Interviewer: What is the target?

Designer: It is a Gcp-like domain-containing protein from Pelagibacter, possibly a single domain of it. The site is a mostly helical surface with adjoining loops, and the binder is a nanobody. All structures and binding effects here are computed, not measured.

Interviewer: The target sequence is: MTNLVIDAASDKIFFSIIKDSKSYTTEHSNSRENFDKLVKLLNKFLSEKDTNINQIKKIYINRGPGKFSSLRTSISIAKALSLANRIELVGFTSMDIKNINDYKKLIELDNEDKLTKDLINPVYSS

The starting nanobody, numbered sequentially rather than by an antibody scheme, is: EVQLLESGGGEVQPGGSLRLSCAASGFSVSISVLSWYRQAPGKQREWVSEIVDPSFIFYAESVKGRFTISRDNAKNTLYLQMSSLRAEDTAVYYCAKFSIGPGLHKTEHWGQGTLVTVKP

Backbone model:
């Protein structure tokens, strides 16, 4: 079972694949250029990990708090992928994990029904 | 065939209100990523608002608190309720649908736009 994490809530963009209790995480700078090509970056990441989008069971998306433009772009892309490929989209926040590089815990929190799943008001950082 | 048709634009005095509609066909607004953009004369097109699903609604800072995006699933229509309008809101407003297909290709569909003019 393979799961994808998209996390653009901080000053970096993270993609992570979680497979069999292992995670493979890449990061990119939080720049306008990288957000303009976010889908291409994700496609490259999946290819480098020999992973087809059809193998992804769930997408975990960080809902914030974070920079508004980063969250909008990443959430919109995650939802579009979910719809096009019939992949379950699951939201989390930076409060659901203590270390943003410890994405493996999202699977346990999701299974225990401890992730925040309520309606999200936009989070604006100042 | 995906089609988006905007309506509801017109002239309004400062402080006034308008509701824009975007009638959709060829897809369901209820399971779509939908946005409003605008383009003022001589300016680049700028993003205004987006509804991803009932859980994710976003506004540009310049319109936050004045504009409300919503949808009517029964009428398959996206709305933008604009209030407290200002001269700088004068623009052609566009409805847009974004999707990502197989092979992770981004696809965009745009309406033809509706003009909103806020008189000085």
């Amino acid at each position: 079972m393979t799961n994808l994490v998209i996390d653009a809530a901080s000053d970096k963009i993270f993609f992570s694949i979680i497979k069999d209790s292992k995670s493979y995480t890449t990061e990119h700078s939080n720049s306008r250029e990288n957000f303009d090509k976010l889908v291409k970056l994700l496609n490259k990441f999946l290819s480098e990990k020999d992973t087809n989008i059809n193998q992804i069971k769930k997408i975990y998306i960080n809902r914030g708090p974070g920079k508004f433009s980063s969250l909008r772009t990443s959430i919109s892309i995650a939802k579009a992928l979910s719809l096009a490929n019939r992949i379950e989209l699951v939201g989390f926040t930076s409060m659901d994990i203590k270390n943003i590089n410890d994405y493996k815990k999202l699977i346990e929190l999701d299974n225990e029904d401890k992730l925040t799943k309520d309606l999200i008001n936009p989070v604006y950082s100042s | 065939e995906v089609q988006l048709l905007e309506s509801g634009g017109g002239e309004v005095q400062p402080g006034g209100s308008l509701r824009l509609s975007c009638a959709a066909s060829g897809f369901s607004v209820s399971i779509s990523v939908l946005s409003w953009y605008r383009q003022a004369p001589g300016k680049q097109r700028e993003w205004v608002s987006e509804i991803v699903d009932p859980s994710f609604i976003f506004y540009a800072e310049s319109v936050k608190g004045r504009f409300t995006i919503s949808r009517d699933n029964a009428k398959n229509t996206l709305y933008l309720q604009m209030s407290s309008l200002r001269a700088e809101d004068t623009a052609v407003y566009y409805c847009a649908k974004f999707s990502i297909g197989p092979g992770l290709h981004k696809t965009e569909h745009w309406g033809q736009g509706t003009l909103v003019t806020v008189k000085p």

How do they meet?

Designer: The binder's CDR2 loop lies against target Arg72, Ile75, Ser76 and Lys79, while CDR3 reaches a hydrophobic patch around target Ile77, Ala80 and Leu81. Each variant is made from, and compared with, the best design so far, called the reference.

Interviewer: What does Glu50Lys + Ser55Gly do?

Designer: In CDR2, Glu50 forms a salt bridge with target Arg72 and a hydrogen bond to Ser76, while binder Ser55 rests on target Leu119. Predicted binding is far weaker, and no reliable complex emerges. A lysine facing arginine probably turns attraction into repulsion, though the glycine may also loosen the loop.

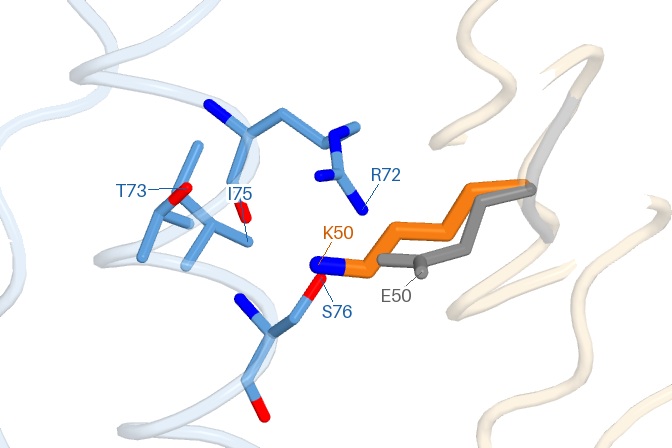
Glu50Lys is overlaid on the reference pose near target Arg72 and Ser76, with the old side chain gray, the new one orange and target residues blue. These views use one predicted model apiece and draw its polar contacts as dashes; only those that persist from model to model count as bonds in the text.

Interviewer: And Ser55Met alone?

Designer: This replaces the same serine beside target Leu119, and the variant is predicted to bind worse. The methionine only grazes target Leu89, so the longer side chain seems to give up a contact without finding a useful substitute.

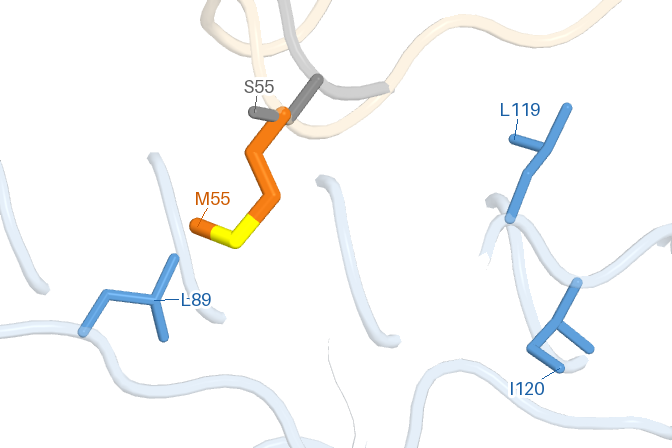
Ser55Met is shown with target Leu89, Leu119 and Ile120.

Interviewer: What about Val33Ser + Val52Trp + Ile100Met?

Designer: Val33 in CDR1 touches target Lys79, Val52 in CDR2 meets target Ser76 and Lys79, and Ile100 in CDR3 covers the hydrophobic patch. Computed binding goes down sharply, leaving no dependable pose. Tryptophan may be too bulky for the valine's space, but any of the three could contribute.

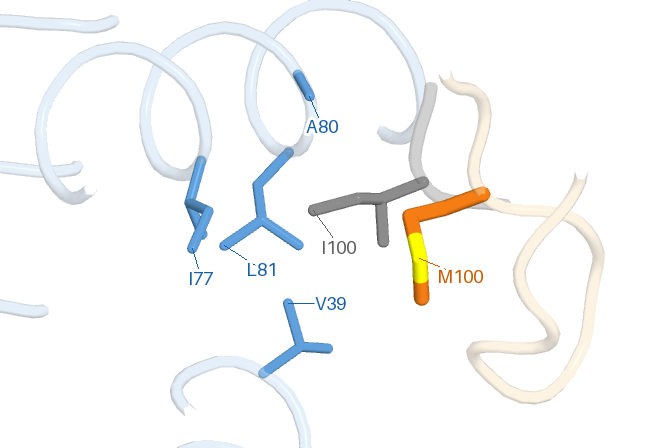
Ile100Met is overlaid on the reference pose beside target Val39, Ile77, Ala80 and Leu81.

Interviewer: How does Tyr59Phe fare?

Designer: Tyr59 in CDR2 makes a backbone hydrogen bond to target Tyr124. Predicted binding is about the same, so the reference stays. Phenylalanine just brushes target Phe68 and Tyr124, and the tyrosine's hydroxyl appears to matter little.

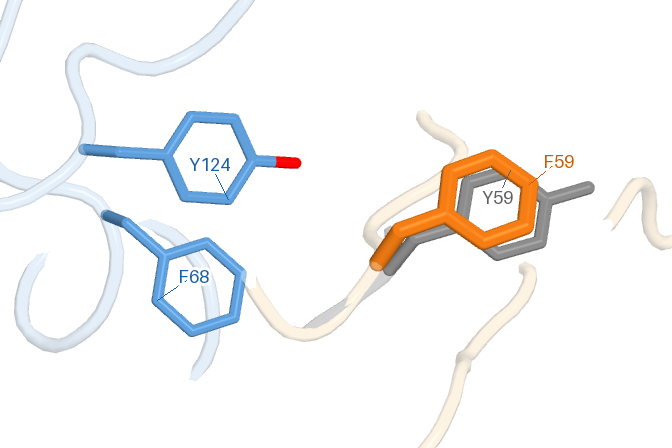
Tyr59Phe appears with target Phe68 and Tyr124.

Interviewer: And Ile100Val?

Designer: The isoleucine sits against target Ile77, Ala80 and Leu81. Computed binding hardly moves, and the mutation is not kept. Valine, one carbon smaller, no longer reaches Ile77 but retains Ala80 and Leu81, which apparently suffices.

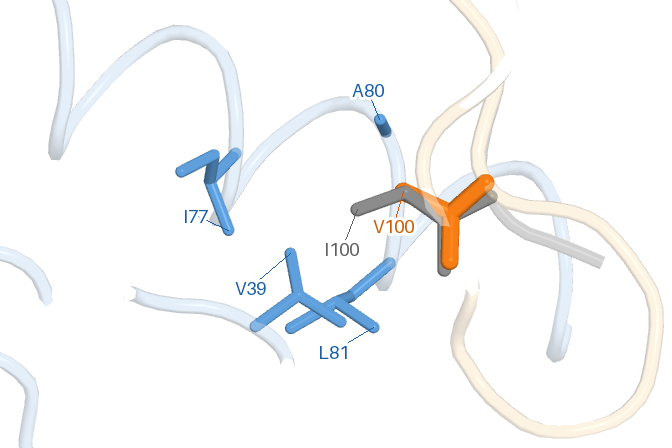
Ile100Val is shown beside target Val39, Ile77, Ala80 and Leu81.

Interviewer: What happens with Glu50Ser + Val52Asn + Ile100Leu?

Designer: These alter the binder's salt bridge to target Arg72, its valine against target Ser76 and Lys79, and its isoleucine on the hydrophobic patch. The variant is predicted to bind far worse and cannot be placed with confidence. Losing the charge pair is a plausible cause, although a polar residue at 52 or different branching at 100 could also hurt.

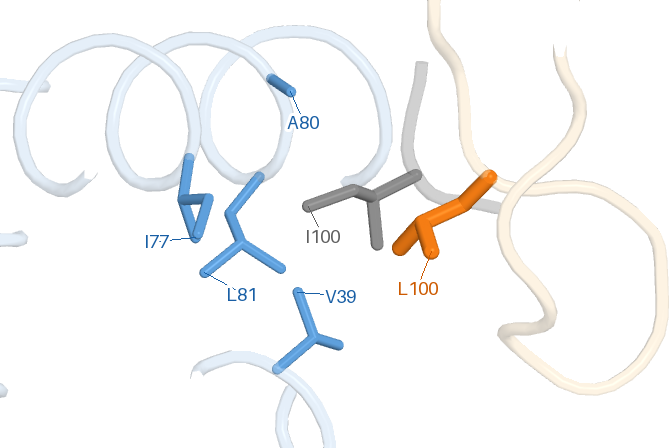
Ile100Leu is overlaid on the reference pose near target Ile77, Ala80 and Leu81.

Interviewer: What of Val52Leu + Pro54Met + Phe58Gly?

Designer: All lie in CDR2. Val52 touches target Ser76 and Lys79, Pro54 has no stable partner, and Phe58 lies against target Phe68, Arg72, Ile75 and Pro122. Predicted binding is much weaker, with no trustworthy pose. Glycine removes the whole aromatic side chain and adds flexibility, which seems costly, but its effect is not isolated.

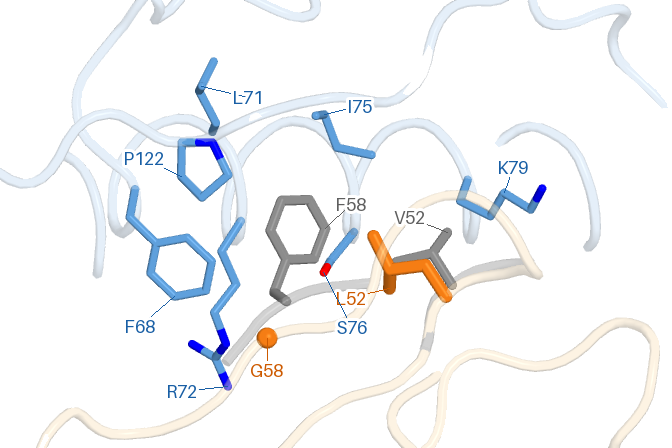
Phe58Gly and Val52Leu appear with target Phe68, Arg72, Ile75, Ser76, Lys79 and Pro122.

Interviewer: And Val33Asp + Ile100Tyr?

Designer: The valine contacts target Lys79, and the isoleucine target Ile77, Ala80 and Leu81. Computed binding drops steeply, and the new contacts are uncertain. Aspartate could in principle pair with lysine, but burying a charge is expensive, and tyrosine may crowd the hydrophobic patch.

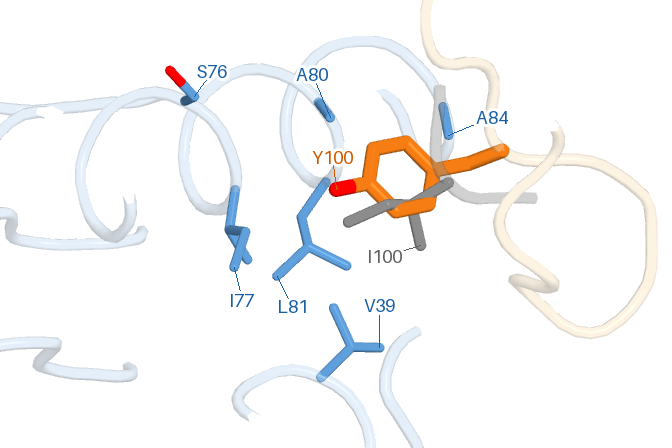
Ile100Tyr is overlaid on the reference pose among target Ile77, Ala80, Leu81 and Ala84.

Interviewer: What does Phe56His do?

Designer: Phe56 in CDR2 leans on target Arg63, Ile75 and Ile120. Predicted binding is essentially unchanged, so the starting design remains the reference. Histidine forms a hydrogen bond to Arg63, perhaps offsetting the lost hydrophobic contact.

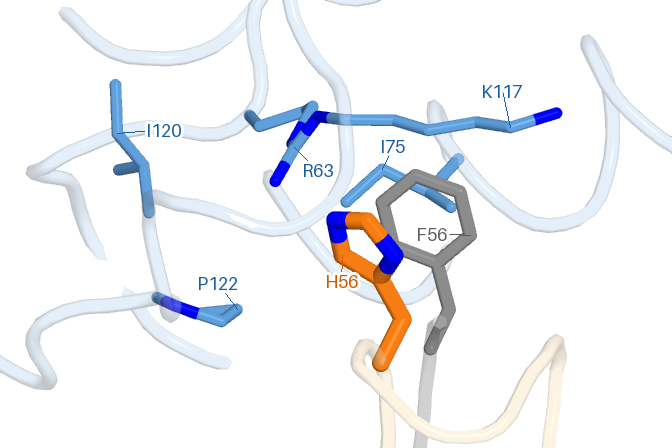
Phe56His is shown with target Arg63, Ile75 and Ile120.

Interviewer: How about Val33Ile + Lys106Glu?

Designer: Val33 touches target Lys79, while Lys106 in CDR3 makes no consistent contact. This variant is predicted to bind better and becomes the reference. Ile33 reaches target Ala80 as well as Lys79, and Glu106 settles against target Val39. Either the extra carbon or the new CDR3 contact could explain the gain, and the glutamate shows no salt bridge to the target.

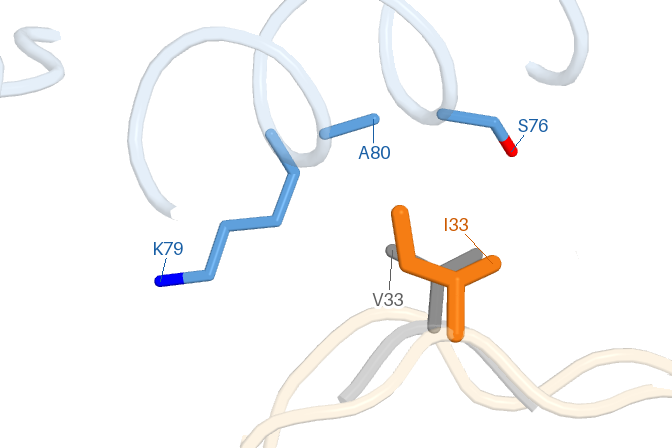
Val33Ile appears beside target Ser76, Lys79 and Ala80.

Interviewer: What about Val52Leu + Phe56Ser + Gly101Asn?

Designer: Val52 meets target Ser76 and Lys79, Phe56 lies by target Arg63 and Ile75, and Gly101 in CDR3 has no steady partner. Computed binding goes far down, without a reliable pose. Every variant replacing Val52 so far fares badly, suggesting a tight fit there, but each carries other mutations, here including the loss of the ring at 56.

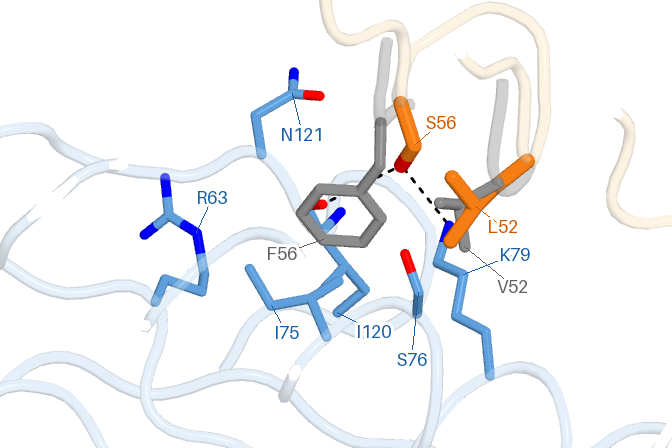
Val52Leu and Phe56Ser are shown with target Arg63, Ile75, Ser76 and Lys79.

Interviewer: And Gly101Thr alone?

Designer: That glycine makes no lasting contact with the target. Predicted binding is stronger, and the threonine joins the reference. It only skims target Ala84, so contacts do not really explain the gain. It might restrict the loop to a useful shape.

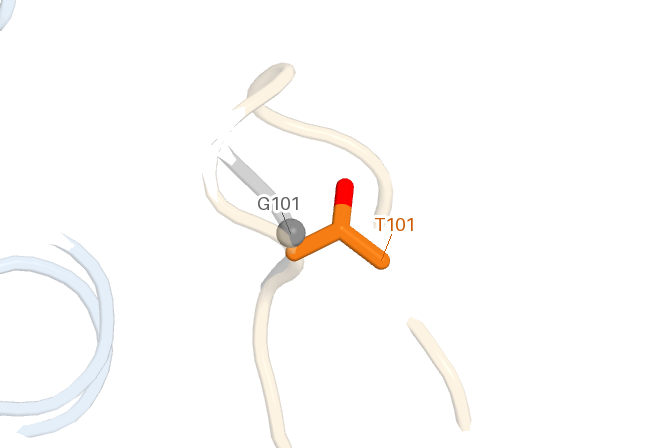
Gly101Thr is shown with no target residue close enough to draw.

Interviewer: What happens with Phe56His + Leu104Met + Glu108Arg?

Designer: In the current reference, Phe56 touches target Arg63, Ile75, Ile120, Asn121 and Pro122. In CDR3, Leu104 touches target Asn43, and Glu108 has no stable contact. Computed binding goes up, and all three mutations are carried forward.

Met104 nestles among target Val39, Leu42, Asn43, Ile53 and Leu81. His56 retains target Arg63 and Ile75, while Arg108 finds no steady partner. Elsewhere, binder Phe98 gains contact with target Ser76, and binder Phe58 loses target Ile75. A flexible methionine filling a largely hydrophobic hollow is a plausible explanation, since Phe56His alone is neutral in the starting design, but no variant separates it from the charge reversal at 108.

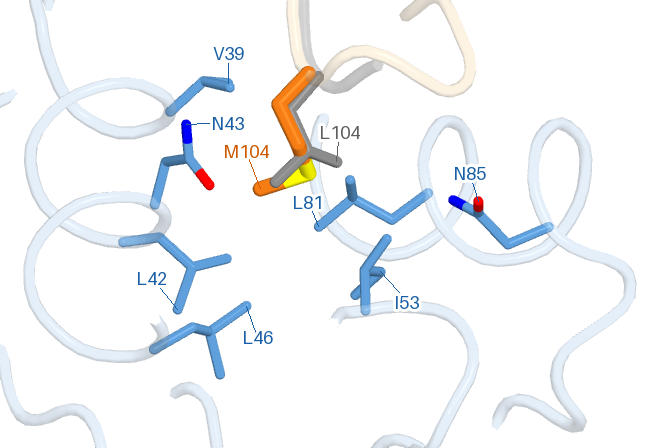
Leu104Met appears among target Val39, Leu42, Asn43, Ile53 and Leu81.

Interviewer: How does His56Met + Ser99Trp + Met104Gln fare?

Designer: His56 rests on target Arg63 and Ile75, Ser99 in CDR3 grazes target Ala80, and Met104 occupies that hollow. The variant is predicted to bind much worse, and its placement is unresolved. Glutamine is near methionine in size but polar, so it may suit the hollow poorly. Tryptophan may also lack room at 99, and position 56 loses its ring.

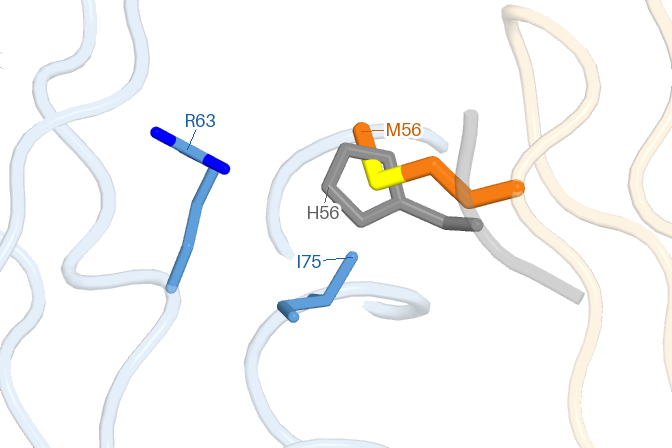
His56Met is overlaid on the reference pose beside target Arg63 and Ile75.

Interviewer: And Phe58Gln + Phe98Leu?

Designer: Phe58 lies against target Phe68 and Arg72, and Phe98 in CDR3 against target Ser76, Ile77 and Ala80. Predicted binding is far weaker, with no convincing complex. Broad aromatic faces probably provide packing that these replacements cannot, though either loss might dominate.

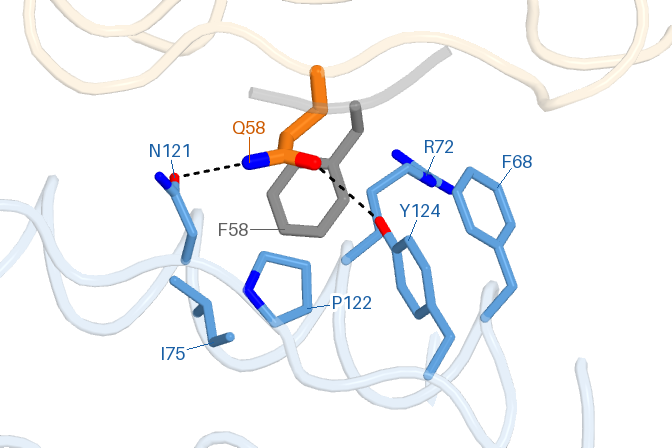
Phe58Gln is shown with target Phe68, Arg72 and Ile75.

Interviewer: What does His56Asp + Met104Leu + Glu106Ser do?

Designer: His56 contacts target Arg63 and Ile75, Met104 fills the hollow, and Glu106 touches target Val39. Computed binding falls a long way, so the reference stands. Asp56 forms a salt bridge with target Lys79 and Ser106 still touches target Val39, but Leu104 reaches only target Asn43 and Ile53. Binder Lys64 also loses target Tyr124, and binder Phe98 loses target Ser76. The new charge pair apparently cannot repay the lost packing.

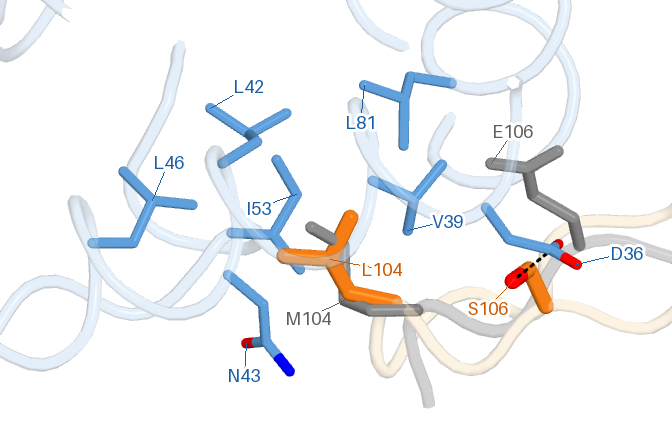
Met104Leu and Glu106Ser appear with target Val39, Leu42, Asn43, Ile53 and Leu81.

Interviewer: Which design is best overall?

Designer: The one carrying Val33Ile + Phe56His + Gly101Thr + Leu104Met + Lys106Glu + Glu108Arg. It is predicted to bind far better than the start, with a confidently modelled interface.

Its sequence is: EVQLLESGGGEVQPGGSLRLSCAASGFSVSISILSWYRQAPGKQREWVSEIVDPSHIFYAESVKGRFTISRDNAKNTLYLQMSSLRAEDTAVYYCAKFSITPGMHETRHWGQGTLVTVKP

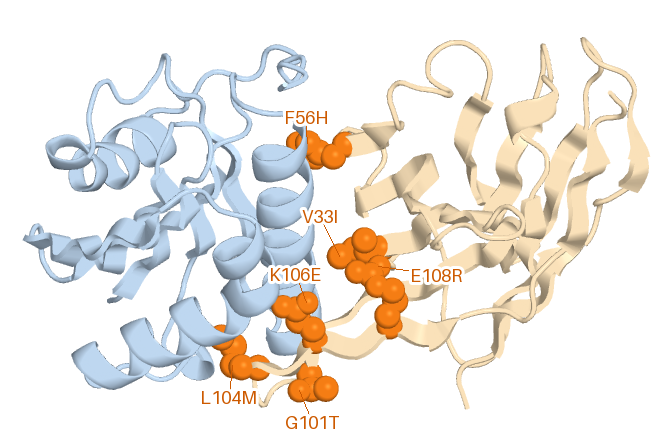
The whole final complex shows the target in pale blue and the binder in pale orange, with side chains that differ from the start as orange spheres.

Interviewer: What does this target want from a binder?

Designer: The predictions favor close hydrophobic packing on its helices, supported by matched charges. In the binder's CDR3, that means aromatic Phe98, isoleucine or valine at 100, and methionine at 104, with threonine preferred over glycine at 101. Compact, branched Ile33 and Val52 sit against target Ser76 and Lys79, while Phe58 and framework Trp47 cover target Phe68 and Arg72. The binder's acidic Glu50 and Asp53 pair with target Arg72 and Lys79, respectively, and position 56 accepts phenylalanine or histidine.

The predictions disfavor methionine at 55, along with variants that remove the acid at 50, replace Val52, strip the rings from 56, 58 or 98, put polar residues at 33 or 104, or add bulky aromatics at 99 or 100. Apart from position 55, those warnings come from combined mutations, so they apply more firmly to the combinations than to any one residue.